Client: The target is a T6SS immunity protein Tdi1 C-terminal domain-containing protein from Pseudomonadota.

Target sequence: MTTLTWSDIFIDASLLDTSGLLANWPKTMTGKMRALGCSAFGDLYFERQNGHIERLDLLEGGTHIIASDIEEFQIMMNSPEWQETNLLTEGMCLLKEKGVERGANQFYGFAPHPAFVGRIDWANAIALDANVWHSICAQILDGNE

Starting antibody Fv, numbered sequentially along each chain: VH: DVQLQESGPSLVKPSQTLSLTCSVTGDFLVPPRLSWIRKFPGNRLEYMGYVGVLGTTYYNPSLKSRISITRDTSKNQYYLDLNSVTTEDTATYYCANRDLDYWGQGTLVTVSA VL: DIVLTQSPATLSVTPGNSVSLSCRASQSIGDTIHWYQQKSHESPRLLIKYADELQSGIPSRFSGSGSGTDFTLSINSVETEDFGMYFCQQEFKYKVTFGGGTKLEIK

Consultant: Every structure and outcome here is a computed prediction, not a measurement.

Client: If VH Pro31Phe is made, would you expect a stronger or weaker binder?

Consultant: Neither; predicted binding is comparable. This CDR-H1 proline only grazes target Asn144, and phenylalanine finds no steady partner, so its ring seems to have nothing to cover. The starting design remains the current lead.

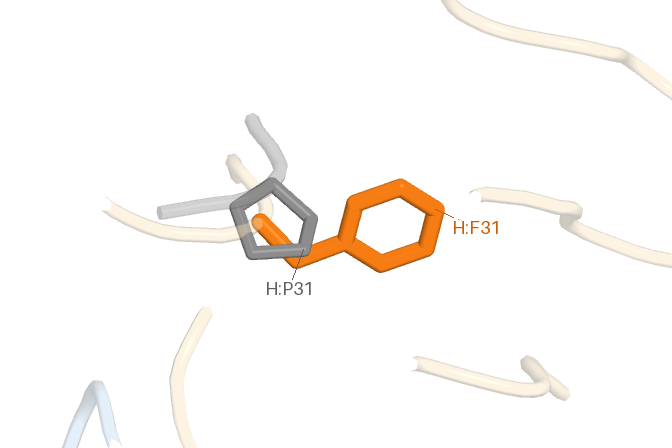
VH Pro31Phe, with the old side chain gray and the new one orange; target residues, blue in the close-ups, are too distant to appear here. Throughout, dashed lines are the polar contacts of just the one model drawn; a bond that most other predictions lack is treated as absent in the text.

Client: What does VL Ser28Arg do to affinity?

Consultant: It raises predicted affinity, and the edit is kept. Neither residue makes steady target contact from this CDR-L1 position. VL Glu91 gains a hydrogen bond to target His64, but that also appears in the previous step without a benefit, so the contacts leave the gain unexplained.

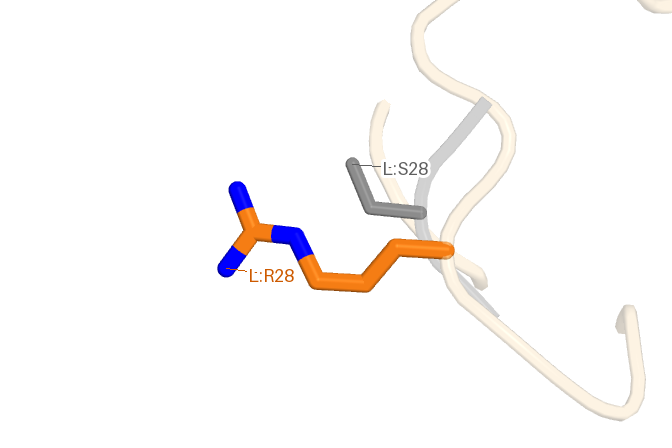
VL Ser28Arg, with no target residue near enough to draw.

Client: Do VH Arg98Lys and VL Glu91Ala together push affinity up or down?

Consultant: Down, in the prediction, so both are dropped. In CDR-H3, lysine rests against target His64, which arginine only brushes. In CDR-L3, however, alanine cannot make glutamate's hydrogen bond to that histidine. VH Arg33 also loses its bond to His64, and VL Lys93 its backbone pairing with target Ile65. Weaker polar anchoring on this strand is a plausible cause, though neither edit is tested alone.

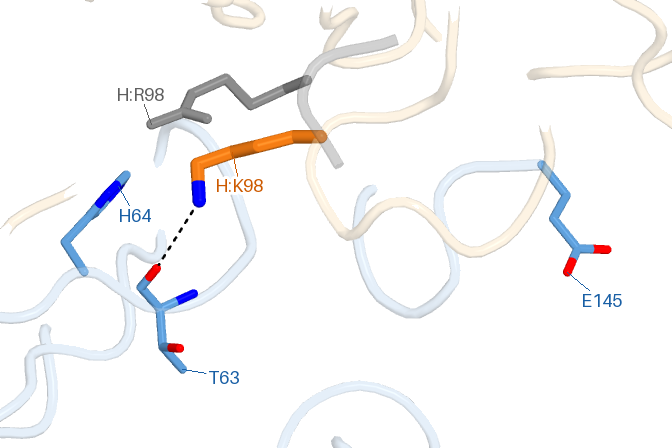
VH Arg98Lys beside target Thr63, His64 and Glu145.

Client: Consider VH Val53Leu with VL Ile29Leu. Does the pair raise, lower or preserve binding?

Consultant: It raises predicted binding, and both join the current lead. In CDR-H2, leucine retains valine's backbone hydrogen bond to target Glu60 and its contact with Ala115, while the longer side chain also lies against Glu60. VL Leu29 forms a backbone hydrogen bond to target Asn50, which isoleucine merely skims. Either could help, apparently enough to offset VH Leu29 losing contact with target Phe116 and Ile140.

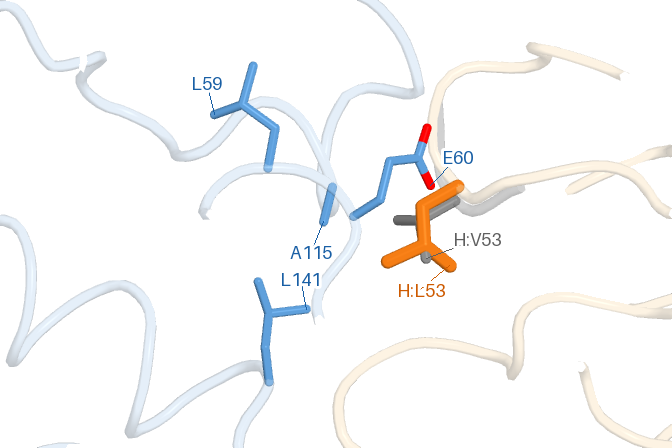
VH Val53Leu among target Leu59, Glu60, Ala115 and Leu141.

Client: Should VH Arg33Lys with VH Asp99Gly be avoided?

Consultant: No, the pair boosts predicted binding and is carried forward. In CDR-H1, lysine gives up arginine's hydrogen bond to target His64 but bonds to the backbone of Glu60 as well as Gly61. In CDR-H3, aspartate has no steady contact in the current lead, whereas glycine pairs backbone to backbone with target Glu145. Shedding a negative charge and gaining flexibility may suit this acidic spot, though the edits' shares are unknown.

Elsewhere, VH Leu29 regains its hydrophobic contacts, while the hydrogen bonds from VL Leu29 to target Asn50 and VL Tyr94 to target Arg55 disappear.

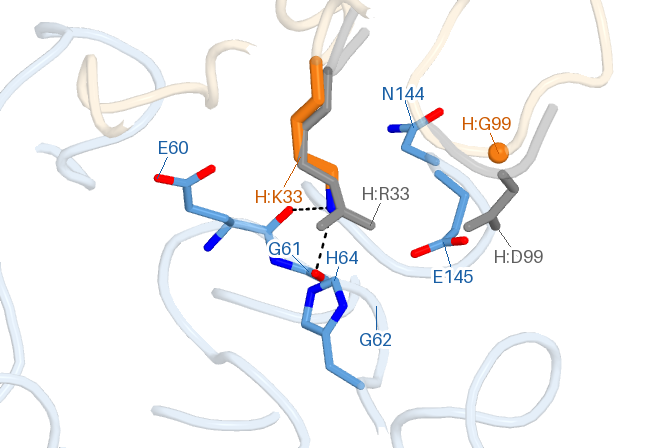
VH Arg33Lys and VH Asp99Gly with target Glu60, Gly61, Gly62, His64, Asn144 and Glu145.

Client: What happens to affinity when VH Asn97Arg and VL Leu29Thr are introduced?

Consultant: Predicted affinity holds steady, and neither is kept. Arginine in CDR-H3 still leans on target Glu145, but loses asparagine's hydrogen bond to its backbone and forms no salt bridge despite the opposite charges. VL position 29 stays at the fringe, touching the target only lightly with either side chain.

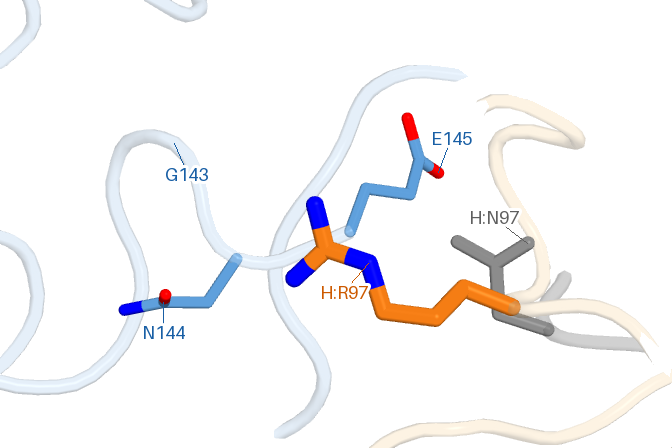
VH Asn97Arg near target Gly143, Asn144 and Glu145.

Client: If VH Leu54Ile and VL Thr32Lys are made, is the binder stronger or weaker?

Consultant: Stronger, by prediction, and both enter the current lead. In CDR-H2, isoleucine matches leucine, nestling against target Leu59, Glu60, Pro114, Arg119 and Ile120 and keeping the backbone bond to Glu60. CDR-L1 changes more: threonine hardly reaches target Ile65, while lysine lies along it and forms a salt bridge with Glu54, despite the like charge of nearby Arg48.

That makes lysine the likelier contributor, though this step cannot separate them. VL Arg28 also bonds to the backbone of target Asn50, VL Tyr94 recovers its bond to Arg55, and VH framework Arg71 settles against target Gly118.

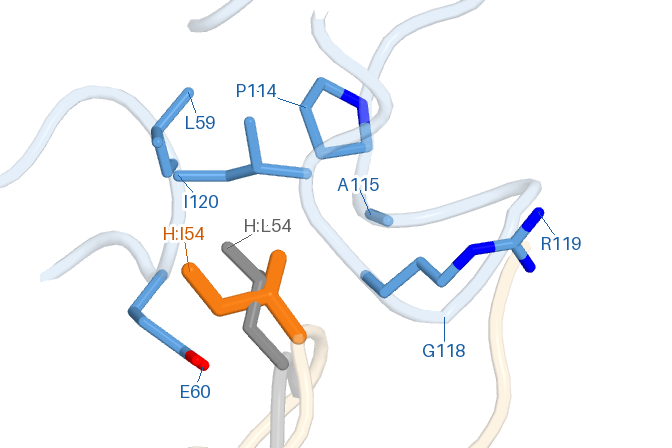
VH Leu54Ile amid target Leu59, Glu60, Pro114, Ala115, Gly118, Arg119 and Ile120.

Client: What does VL Phe92Ile do to affinity?

Consultant: It leaves predicted affinity about the same, so phenylalanine stays. The CDR-L3 ring covers target His52 and Ile65, while isoleucine holds only Ile65. The histidine contact appears dispensable.

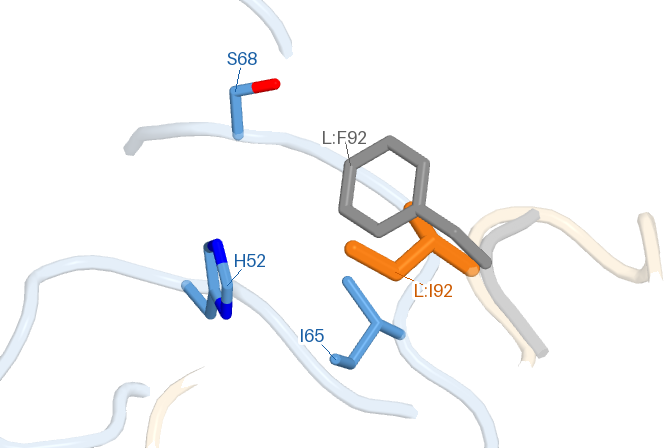
VL Phe92Ile facing target His52, Ile65 and Ser68.

Client: Do VL Leu29Tyr and VL Lys32Arg move affinity up or down?

Consultant: Neither direction, the predictions suggest, and the current lead stands. Tyrosine, like leucine, only grazes the target. Arginine preserves lysine's salt bridge to target Glu54 and contact with Ile65, adding hydrogen bonds to the side chain and backbone of Thr63. Meanwhile VL Arg28 loses its bond to target Asn50, so gains and losses may cancel.

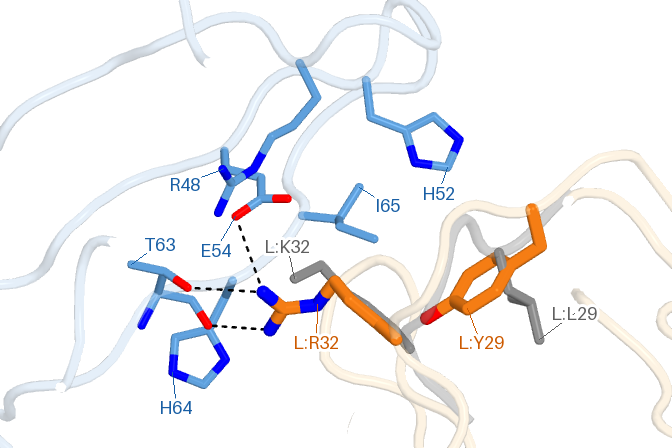
VL Lys32Arg and VL Leu29Tyr with target Arg48, His52, Glu54, Thr63, His64 and Ile65.

Client: Consider VH Gly55Ala with VL Phe92Tyr. Is binding raised, lowered or preserved?

Consultant: Preserved, as modelled; neither is adopted. Alanine in CDR-H2 skims target Glu60 and Gly118 just as glycine does, though VH Arg71 no longer presses against Gly118. Tyrosine keeps target Ile65 and loses His52, as isoleucine does there, again suggesting that Ile65 is the more relevant partner.

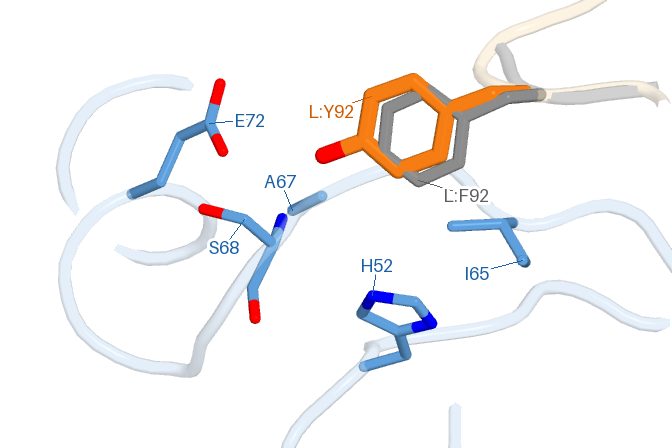
VL Phe92Tyr near target His52, Ile65, Ala67, Ser68 and Glu72.

Client: Should VL Lys32Arg on its own be avoided?

Consultant: Not necessarily; it is predicted to be neutral, and lysine stays. Arginine again bridges to target Glu54 and lies on Ile65, and its added bond to the Thr63 backbone brings no evident benefit. A long, positive side chain of either kind seems to suffice.

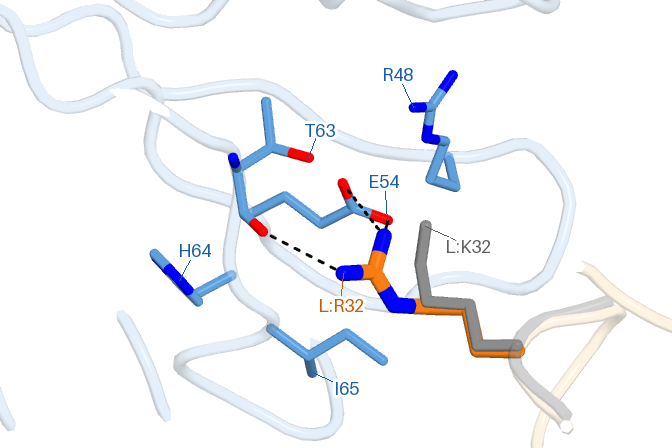
VL Lys32Arg with target Arg48, Glu54, Thr63, His64 and Ile65.

Client: What happens to affinity with VH Val30Phe?

Consultant: Computed affinity is essentially unchanged, and valine remains. Both residues reach from CDR-H1 to target Ala115, Phe116 and Ile140, but with phenylalanine, neighbouring VH Leu29 loses Phe116 and Ile140. The ring may simply take over hydrophobic surface that is already covered.

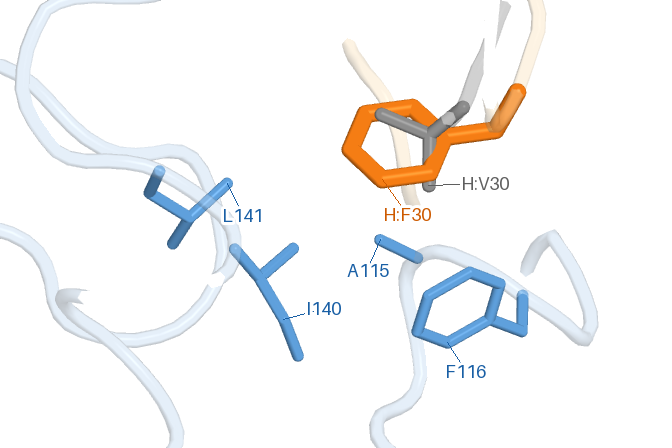
VH Val30Phe against target Ala115, Phe116, Ile140 and Leu141.

Client: If VH Ile54Val is made, would you call the binder stronger or weaker?

Consultant: Neither; the prediction is comparable, and isoleucine is retained. Valine keeps the backbone bond to target Glu60 and touches Pro114 and Arg119, but its shorter side chain no longer rests on Leu59, Glu60 or Ile120. Filling this site completely seems unnecessary.

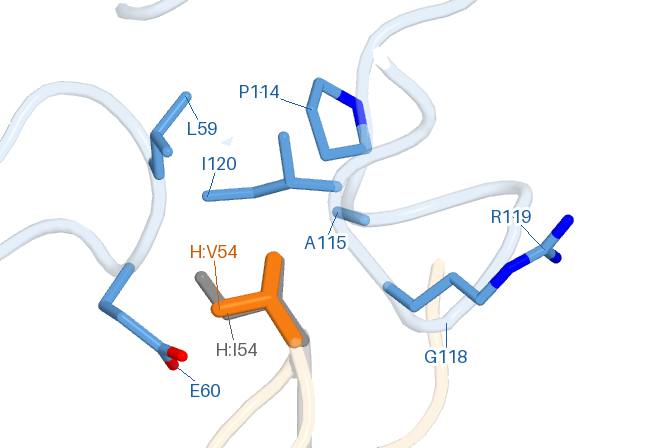
VH Ile54Val amid target Leu59, Glu60, Pro114, Ala115, Gly118, Arg119 and Ile120.

Client: What does reverting with VH Ile54Leu and VL Arg28Ser do to affinity?

Consultant: Predicted affinity stays level, and the current lead is unchanged. Leucine reproduces isoleucine's contacts, while serine lacks arginine's bond to the backbone of target Asn50. VH Arg71 loosens against target Gly118, and VL Tyr94 loses its bond to Arg55. Unless the reversions offset each other, neither matters much in this background, which points to VL Lys32 as the source of the earlier gain alongside VH Ile54.

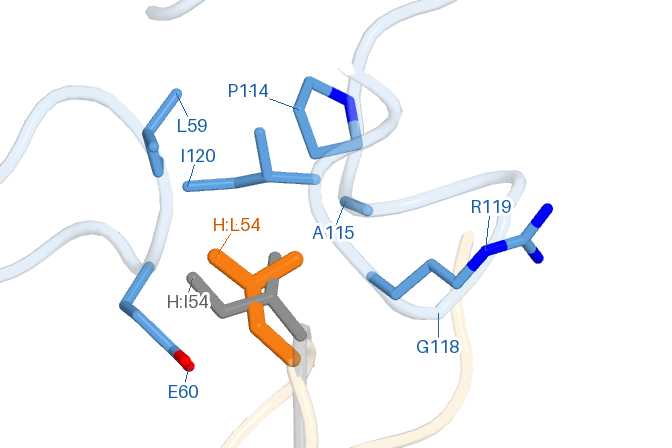
VH Ile54Leu amid target Leu59, Glu60, Pro114, Ala115, Gly118, Arg119 and Ile120.

Client: Which design is best overall?

Consultant: The current lead, carrying VH Arg33Lys, Val53Leu, Leu54Ile and Asp99Gly, plus VL Ser28Arg, Ile29Leu and Thr32Lys. It is predicted to bind far better than the start, with a confidently modelled interface.

Its sequence: VH: DVQLQESGPSLVKPSQTLSLTCSVTGDFLVPPKLSWIRKFPGNRLEYMGYVGLIGTTYYNPSLKSRISITRDTSKNQYYLDLNSVTTEDTATYYCANRGLDYWGQGTLVTVSA VL: DIVLTQSPATLSVTPGNSVSLSCRASQRLGDKIHWYQQKSHESPRLLIKYADELQSGIPSRFSGSGSGTDFTLSINSVETEDFGMYFCQQEFKYKVTFGGGTKLEIK

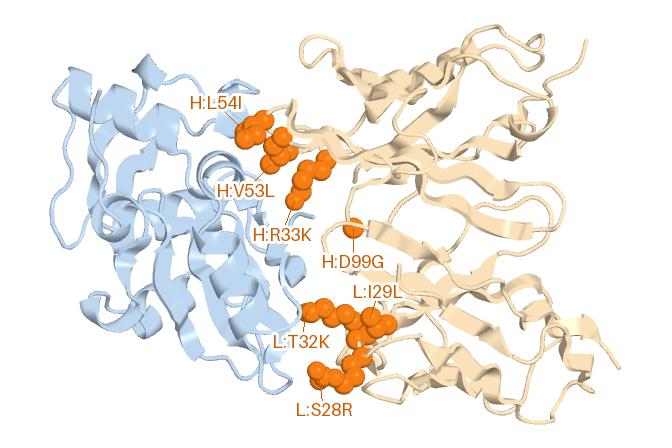
The whole final complex, with the target pale blue, the binder pale orange and side chains that differ from the start as orange spheres.

Client: So what does this target want from a binder?

Consultant: The predictions favor hydrophobic side chains at VH 29 and 30 over target Phe116 and Ile140, and aliphatic ones at VH 53 and 54, whose backbones bond to Glu60. Leucine, isoleucine and valine all serve at VH 54. Near acidic Glu60 and Glu145, they favor VH Lys33, which bridges to Glu145 in the best design, together with VH Gly99.

On the target's strands, they favor lysine or arginine at VL 32 for Glu54, and a sizeable hydrophobic or aromatic residue at VL 92 for Ile65. VL Lys93 pairs with the Ile65 backbone and bridges to Glu72, and VL Tyr94 meets Arg55 and His64, though neither position is varied.

Avoid replacing VL Glu91 with alanine alongside VH Arg98Lys, which costs hydrogen bonds at target His64 and Ile65 and lowers predicted binding. Extra bulk at VH 30, VH 31 or VL 29 brings no predicted reward.